# A nanobody against a DUF3219 protein

The target was a protein from Bacillales containing DUF3219, a domain of unknown function. Its binding site brought together one face of a helix, a short stretch of strand and the loops adjoining them.

Target sequence: MALQISTSVEVYGTQLMFVNSYHQIDLINGNKEGLSMTVSVYDNHLKGNLIEQRSYSFVPSVAIDALNFIAQGYIYLKAQPEYAGAVDIIEEGITA

Starting nanobody: EVQLVESGGGLVQAGGSLRLSCVASGISIKLGALAWYRQPPGNERDWVATIFHETTEYADSVKGRFTVSRDNAKNTLYLQMNSLEPEDTATYYCWDVLNDIWGQGTLVTVSS

Backbone model:
């Protein structure tokens, strides 16, 4: 599971655009009072180059009907202005 | 059907306050991520605030003046706007992140 959205980074004073960069939660840790996440930004879905890492935190729901923490993490990310318009990428898995 | 309806906009003097409401139907806002955006006349939509569970976040331009909250019993998202400035003039929209649904907006005009 990941998000796809274009991102820009500055290299030697020049803005570089990565169209359809691949944003994945690579680490999540904490407890019911707070989660911290590391989001890795790759150049594309093939994950050939790591461009950037970002840190986020949120208070999860632990209600019996709540989604798992990873799913909550991606919902939280999509609510951030830098991820407005991001597209969900469902990692290819074994089809039922 | 998921629907968001904003209300509470209007004309207000600089330094004044308004409370905007966003009533949701077809979803429970308790479990979702919701945001307020605003579109100044002739400009693009700008992020204002986000609420997800107990976590709230604000654009730097509104921190300390605006407060986002929700009432789960009324399935309603609120934006309390204090110390309003003419630069806050915009159409304010609520957005449901999970369903990618926007309301129709409510106009706030702040006069000097």
């Amino acid at each position: 599971m990941a998000l796809q959205i274009s991102t820009s980074v500055e290299v030697y004073g020049t803005q570089l655009m990565f169209v359809n960069s691949y944003h994945q939660i690579d680490l999540i840790n904490g407890n019911k009072e707070g989660l911290s996440m590391t989001v890795s930004v790759y150049d594309n879905h093939l994950k050939g180059n790591l461009i950037e890492q970002r840190s986020y935190s949120f208070v999860p729901s632990v209600a019996i009907d709540a989604l798992n923490f990873i799913a909550q993490g991606y919902i939280y990310l999509k609510a951030q202005p830098e991820y407005a318009g991001a597209v969900d990428i469902i990692e290819e898995g074994i089809t039922a | 059907e998921v629907q968001l309806v904003e209300s509470g906009g209007g004309l207000v003097q600089a330094g004044g306050s308004l409370r905007l409401s966003c009533v949701a139907s077809g979803i429970s806002i308790k479990l979702g991520a919701l945001a307020w955006y605003r579109q100044p006349p002739g400009n693009e939509r700008d992020w204002v605030a986000t609420i997800f569970h107990e976590t709230t976040e604000y654009a730097d331009s509104v921190k300390g003046r605006f407060t986002v909250s929700r009432d789960n019993a009324k399935n309603t998202l609120y934006l309390q706007m204090n110390s309003l400035e003419p630069e806050d003039t915009a159409t304010y929209y609520c957005w449901d992140v999970l369903n990618d649904i926007w309301g129709q907006g409510t106009l706030v005009t702040v006069s000097s």

Nothing was measured at the bench: all structures and all effects on binding were computed. Residues are numbered sequentially along each chain, without an antibody numbering scheme. Each mutant was built on, and compared with, the best design up to that point, called the baseline.

In the starting model, the nanobody's CDR2 spanned the site. Its Phe52 lay between Phe58 of the target strand and Gln72, Ile75 and Tyr76 of the target helix, while binder residues 53 to 55 followed the target chain from Phe58 to Ser61. Val97 and Leu98 of CDR3 rested against the helix, and framework Trp47 met target Pro81.

## CDR2 and its neighbours along the helix

The predicted affinity of Leu31His/Thr50Ile was essentially unaltered. In CDR1, Leu31 had only grazed target Asp65, whereas histidine lay against it and formed a hydrogen bond. In CDR2, Ile50 gave up threonine's hydrogen bond to the backbone of target Ala79, but still touched that residue and also reached Tyr76. Gain and loss may have cancelled, and neither mutation was kept.

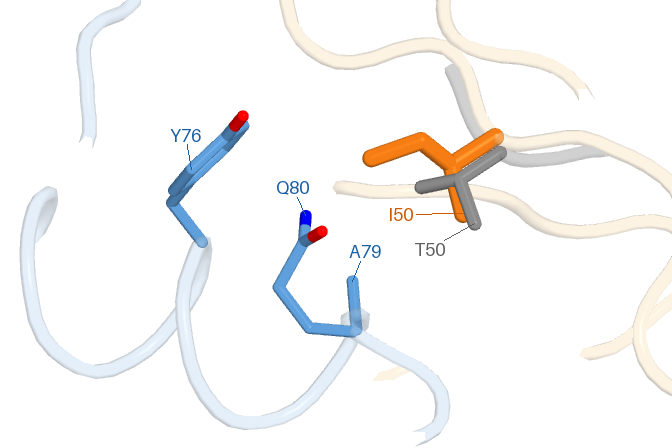
Thr50Ile beside target Tyr76, Ala79 and Gln80, with the old side chain in gray, the new one in orange and target residues in blue. Throughout, dashed lines are the polar contacts of just the one model drawn; only those that persist from model to model count as bonds in the text.

When the binder carried Thr50Ile/Glu54Tyr/Leu98Phe, its computed affinity fell steeply. The original residues had touched target Ala79, Val59 and Ile75, respectively, but the mutant could not be placed reliably on the target. Since Ile50 had already been tolerated, suspicion fell on the new aromatic rings.

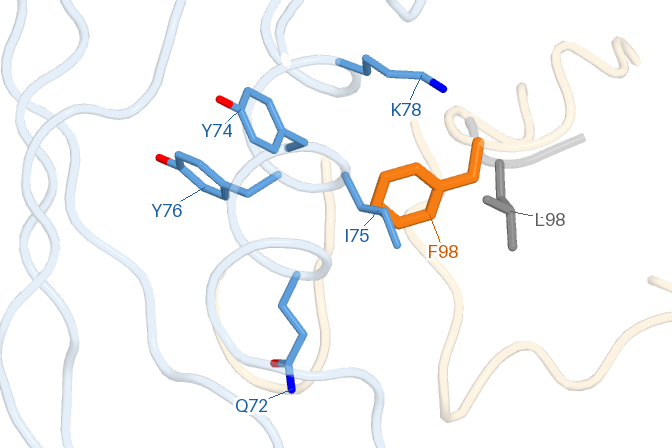
Leu98Phe laid onto the baseline pose, near target Gln72, Ile75 and Lys78.

The Phe52Trp mutant was predicted to be far less able to bind. Phenylalanine had fitted among target Phe58, Gln72, Ile75 and Tyr76, and with tryptophan no convincing complex emerged. The larger, fused ring was probably too bulky for the space between strand and helix.

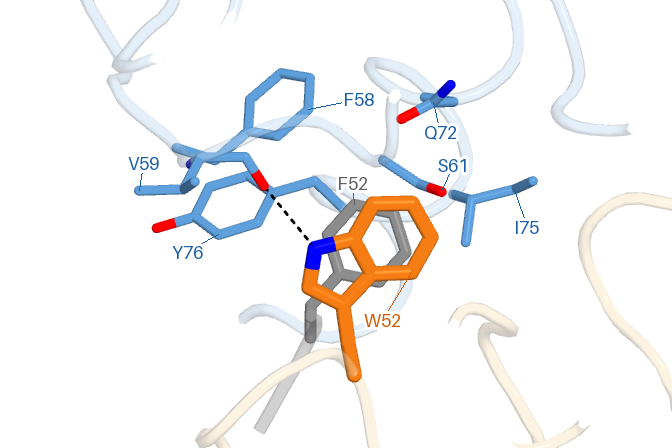
Phe52Trp with target Phe58, Gln72, Ile75 and Tyr76.

In brief, the forecast for Ala33Ile/Phe52Arg was much worse. Ala33 of CDR1 had just brushed target Ile75 and Ala79, and the mutant's contacts could not be established. Isoleucine may have crowded the helix, or arginine may have brought an unpartnered charge into the largely nonpolar seat of the ring.

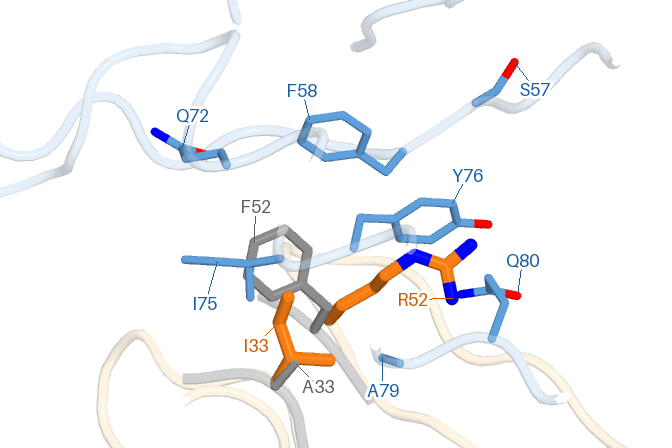
Ala33Ile/Phe52Arg overlaid on the baseline pose, near target Phe58, Ile75, Tyr76 and Ala79.

For Leu31Gly/Phe52Leu/Leu98Tyr, modelled affinity was greatly lowered relative to the baseline, and no dependable binding geometry was found. Leucine kept position 52 hydrophobic but lacked a flat face to offer target Phe58 and Tyr76. A more flexible CDR1, or a bulky tyrosine beside target Ile75, could also have contributed.

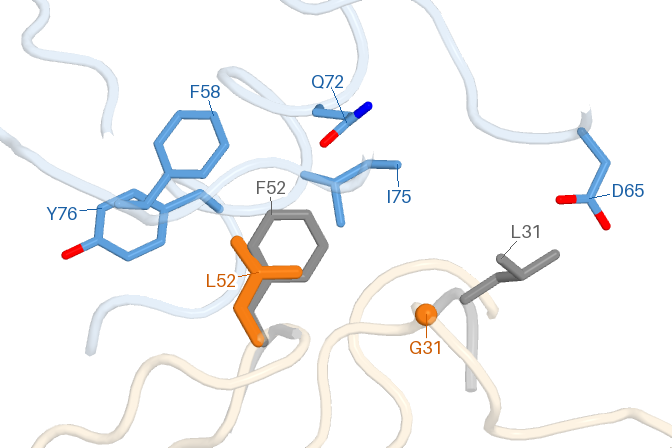
Phe52Leu and Leu31Gly laid onto the baseline pose, with target Phe58, Asp65, Ile75 and Tyr76.

With Ala33Trp/Thr55Leu, the binder was expected to rank far below the baseline. Thr55 had touched target Phe58 and formed a hydrogen bond to the backbone of Val59. The mutant's placement was uncertain, but leucine has no hydroxyl to offer a backbone, and tryptophan may not have fitted where alanine had faced the helix.

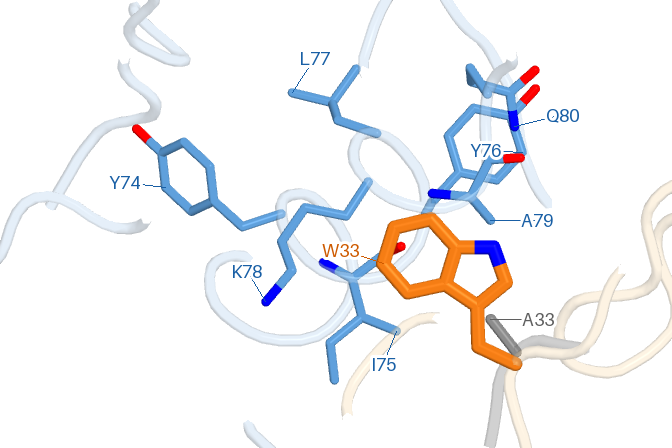
Ala33Trp overlaid on the baseline pose, beside target residues Tyr74 to Gln80.

The predicted affinity of Phe52Tyr was about that of the baseline, although the nanobody shifted on the target. Tyrosine stayed against target Gln72 and Ile75, traded Phe58 and Tyr76 for Ser61 and Ala66, and formed a hydrogen bond to the backbone of Leu67. Binder Tyr37 replaced Thr50 as the partner of the target's Ala79 backbone, and binder His53 reached target Ala63 and Asp65, but binder Thr55 lost its hold on target Phe58 and Val59. The exchanges apparently balanced, and the baseline kept phenylalanine.

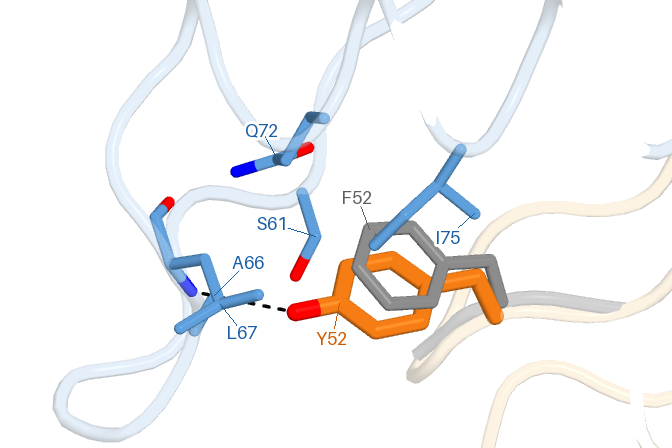
Phe52Tyr with target Ser61, Ala66, Leu67, Gln72 and Ile75, the old binder laid onto the new pose.

When the binder carried Phe52Asn/His53Tyr/Val97Phe, its expected affinity dropped sharply, leaving no trustworthy structure. A small polar amide had replaced the central ring. Larger side chains had also replaced His53, beside target Pro60, Ser61 and Gln72, and Val97, beside target Lys78 and Ala79. Lost packing and new crowding were both plausible causes.

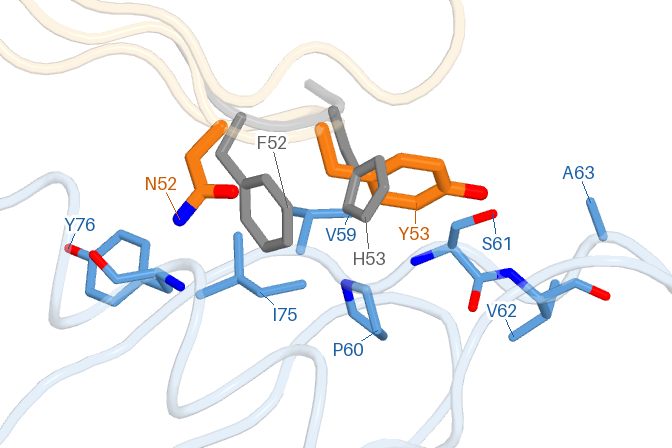
Phe52Asn and His53Tyr laid onto the baseline pose, near target Pro60, Ser61, Ile75 and Tyr76.

The Thr50Gly/Phe52Val/Glu54Thr mutant was modelled as much less able to bind, and its contacts were unresolved. Each mutation shortened a CDR2 side chain, probably withdrawing surface from target Ala79, from the cleft between Phe58 and the helix, and from Val59. The starting design remained the baseline.

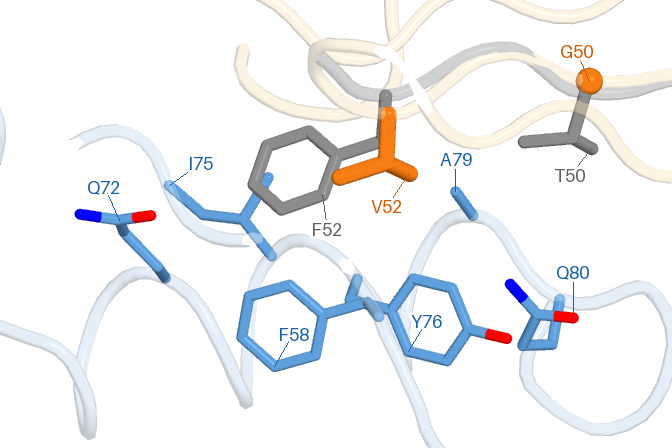
Thr50Gly and Phe52Val overlaid on the baseline pose, with target Phe58, Ile75, Tyr76 and Ala79.

## The CDR2 tip and the adjoining cleft

In a word, the prediction for His53Leu/Glu54Lys was better. Leu53 kept histidine's contact with target Pro60 and Ser61 but not its hydrogen bond to Gln72, and Lys54 lay against target Val59 as glutamate had. Binder Glu57 also lost a hydrogen bond to target Gln80, so the contacts alone did not explain the gain. Leucine may have suited the nonpolar proline ring, or lysine the target's net negative charge. Both mutations entered the baseline.

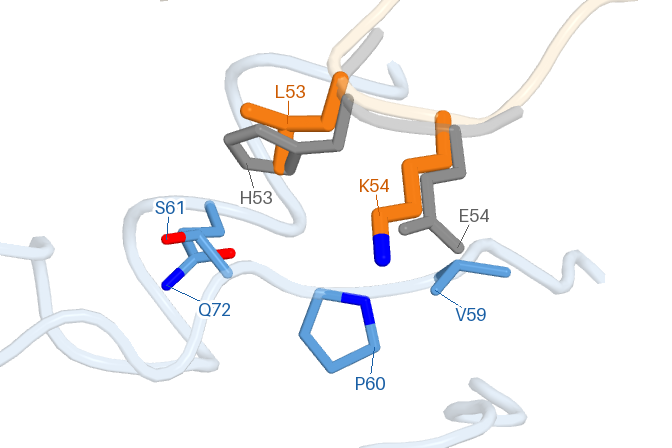
His53Leu/Glu54Lys with target Val59, Pro60, Ser61 and Gln72.

For Phe52Ser, computed affinity was far lower than that of the new baseline. No reliable complex was obtained, presumably because a small polar side chain left the cleft lined by target Phe58, Ile75 and Tyr76 unfilled. Replacing the ring was enough by itself to cause the loss.

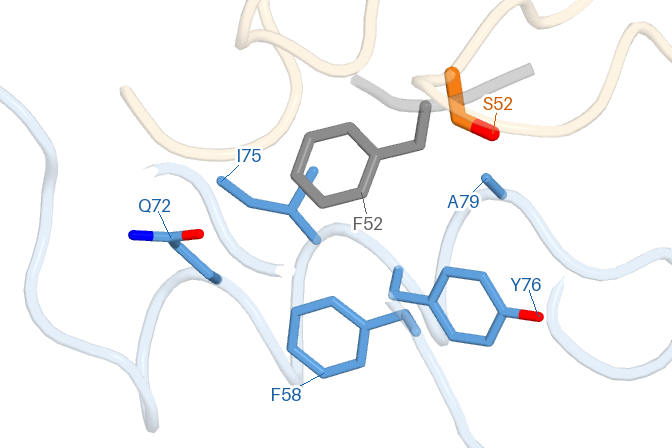
Phe52Ser among target Phe58, Gln72, Ile75, Tyr76 and Ala79.

## CDR3 and CDR2 on either side of the helix

With Leu98Val, the binder was predicted to rank alongside the baseline. The shorter CDR3 side chain still touched target Ile75, suggesting that leucine's extra reach added little. The mutation was not carried forward.

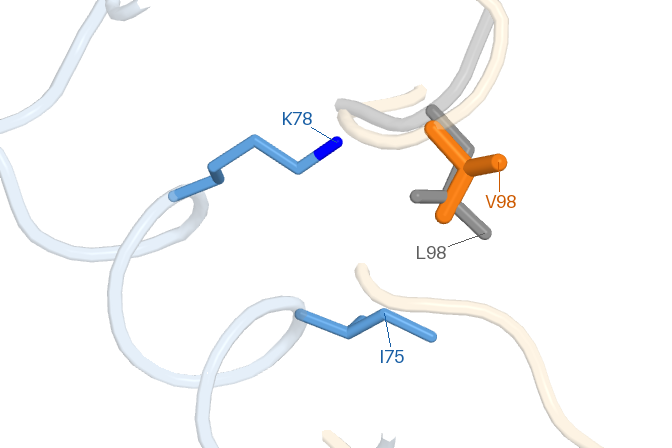
Leu98Val beside target Ile75 and Lys78.

The predicted affinity of Lys54Phe/Val97Phe was severely compromised. Lys54 had rested on target Val59, and Val97 on target Lys78 and Ala79, but neither new ring could be located with confidence. Val97Phe and an aromatic residue at position 54 had each appeared in an earlier steep loss, never alone, so either might have been responsible.

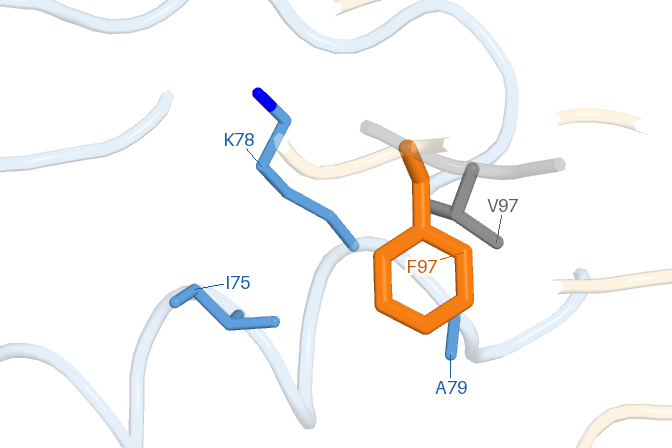
Val97Phe with target Ile75, Lys78 and Ala79.

When the binder carried Phe52Leu/Leu53Val, its modelled affinity fell a long way, and its position on the target became unclear. Valine may have been too short for target Pro60 and Ser61. The likelier cause, given the other mutants at position 52, was removal of the aromatic ring from the cleft.

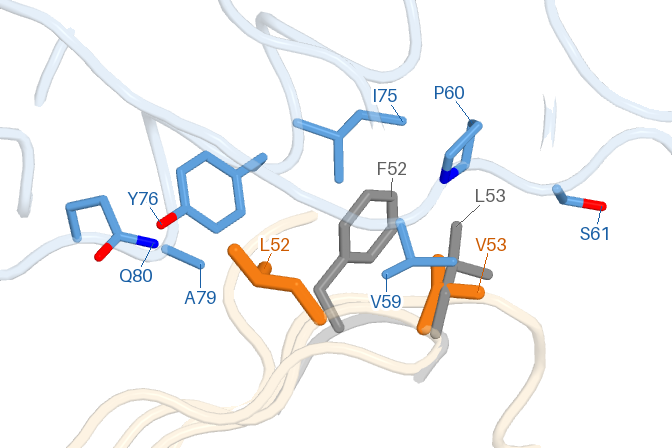
Phe52Leu/Leu53Val laid onto the baseline pose, near target Pro60, Ser61, Ile75 and Tyr76.

The Thr50Leu mutant was expected to bind about as well as the baseline. Leucine lost the hydrogen bond to the backbone of target Ala79 but lay against Ala79 and Gln80, while binder Glu57 regained its bond to target Gln80. As with isoleucine, other contacts seemed to make up for the missing hydroxyl. Thr50 was retained.

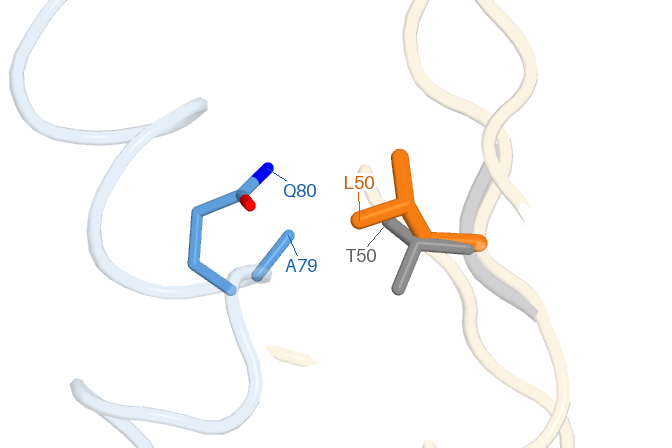
Thr50Leu beside target Ala79 and Gln80.

## Around target Phe58 and Tyr76

Put briefly, the prediction for Thr55Trp was far worse. Threonine had combined contact with target Phe58 and a hydrogen bond to the Val59 backbone, whereas tryptophan yielded no credible arrangement. So close an approach to the target's main chain probably left no room for a large ring.

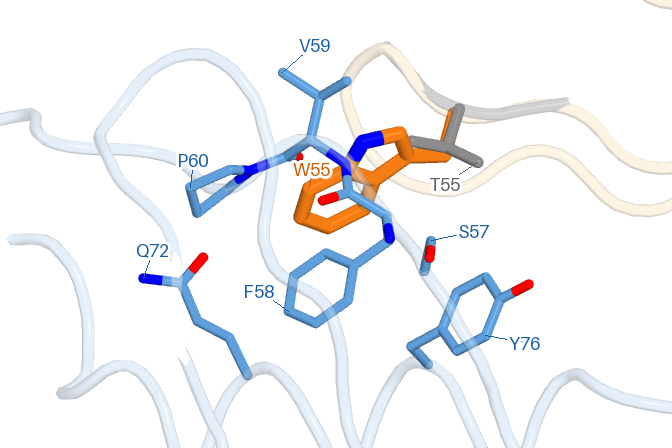
Thr55Trp overlaid on the baseline pose, near target Ser57, Phe58, Val59 and Tyr76.

For Phe52Tyr, now made alongside Leu53 and Lys54, predicted affinity was raised relative to the baseline. This time tyrosine kept phenylalanine's place among target Phe58, Gln72, Ile75 and Tyr76, and no new hydrogen bond appeared to account for the gain. The same mutation had been neutral beside His53 and Glu54, so its value seemed to depend on its neighbours. Tyr52 joined the baseline.

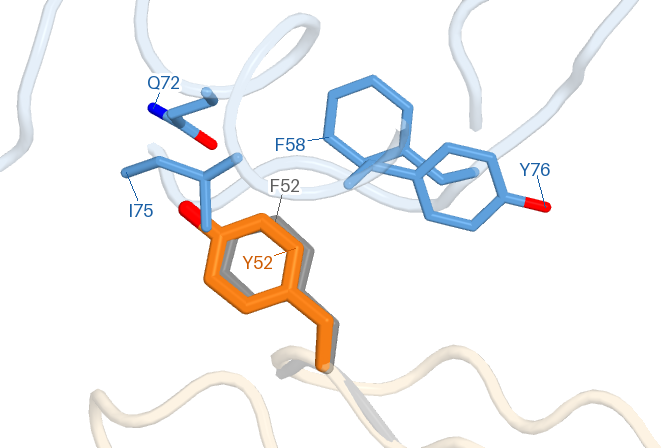
Phe52Tyr among target Phe58, Gln72, Ile75 and Tyr76.

With Leu31Asp/Glu57Asp/Leu98Lys, the binder was computed to rank above the baseline. In CDR2, Asp57 kept glutamate's hydrogen bond to target Tyr76, settled against that residue and restored the bond to Gln80. Binder Thr55 also reached target Tyr76. Position 31 had no lasting contact before or after, and Lys98 gave up leucine's contact with target Ile75. The shorter acid may have allowed a closer fit, although its effect was not isolated. All three mutations were kept.

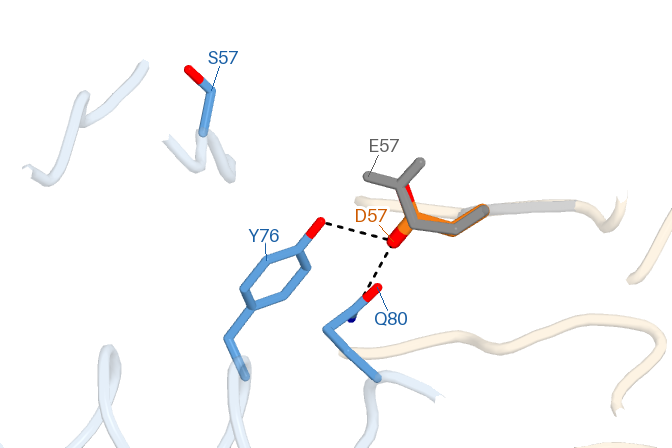
Glu57Asp with target Ser57, Tyr76 and Gln80.

## The interface as a whole

The best design carried Leu31Asp/Phe52Tyr/His53Leu/Glu54Lys/Glu57Asp/Leu98Lys. It was predicted to bind far better than the starting nanobody, through a confidently modelled interface.

Final nanobody: EVQLVESGGGLVQAGGSLRLSCVASGISIKDGALAWYRQPPGNERDWVATIYLKTTDYADSVKGRFTVSRDNAKNTLYLQMNSLEPEDTATYYCWDVKNDIWGQGTLVTVSS

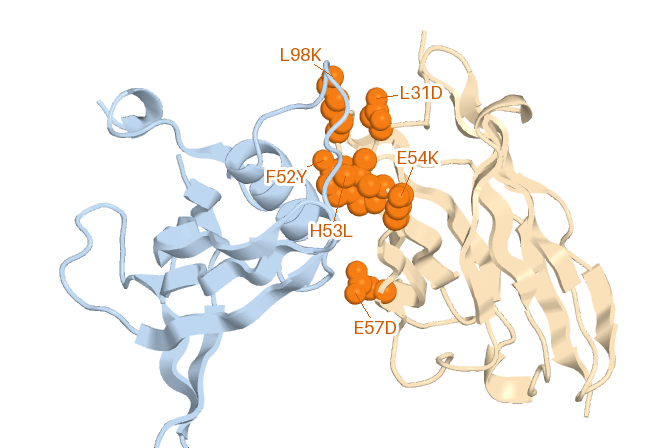
The final complex, with the target in pale blue, the binder in pale orange and side chains that differ from the start as orange spheres.

The predictions favored a binder whose CDR2 carried the interface, with a single six-membered aromatic ring at position 52 between the target's strand and helix. Tyrosine did best there once leucine at 53 and lysine at 54 lay along the target loop. The preferred design also had a compact threonine at 55, bonded to the target backbone, and a short acid at 57, bonded to target Tyr76 and Gln80. Binder Trp47, Trp95 and Val97 added nonpolar contact with the end of the helix and the loop beyond it. Positions 31, 50 and 98 were more permissive: threonine or a branched aliphatic residue served at 50, and neither 31 nor 98 needed a steady contact.

The clearest things to avoid, by prediction, were tryptophan or serine at binder position 52 and tryptophan at 55, each damaging alone. Other nonaromatic residues at 52, bulk at 33 and phenylalanine or tyrosine at 53, 54, 97 or 98 appeared only in heavily weakened combinations, which made them suspect without establishing their individual cost.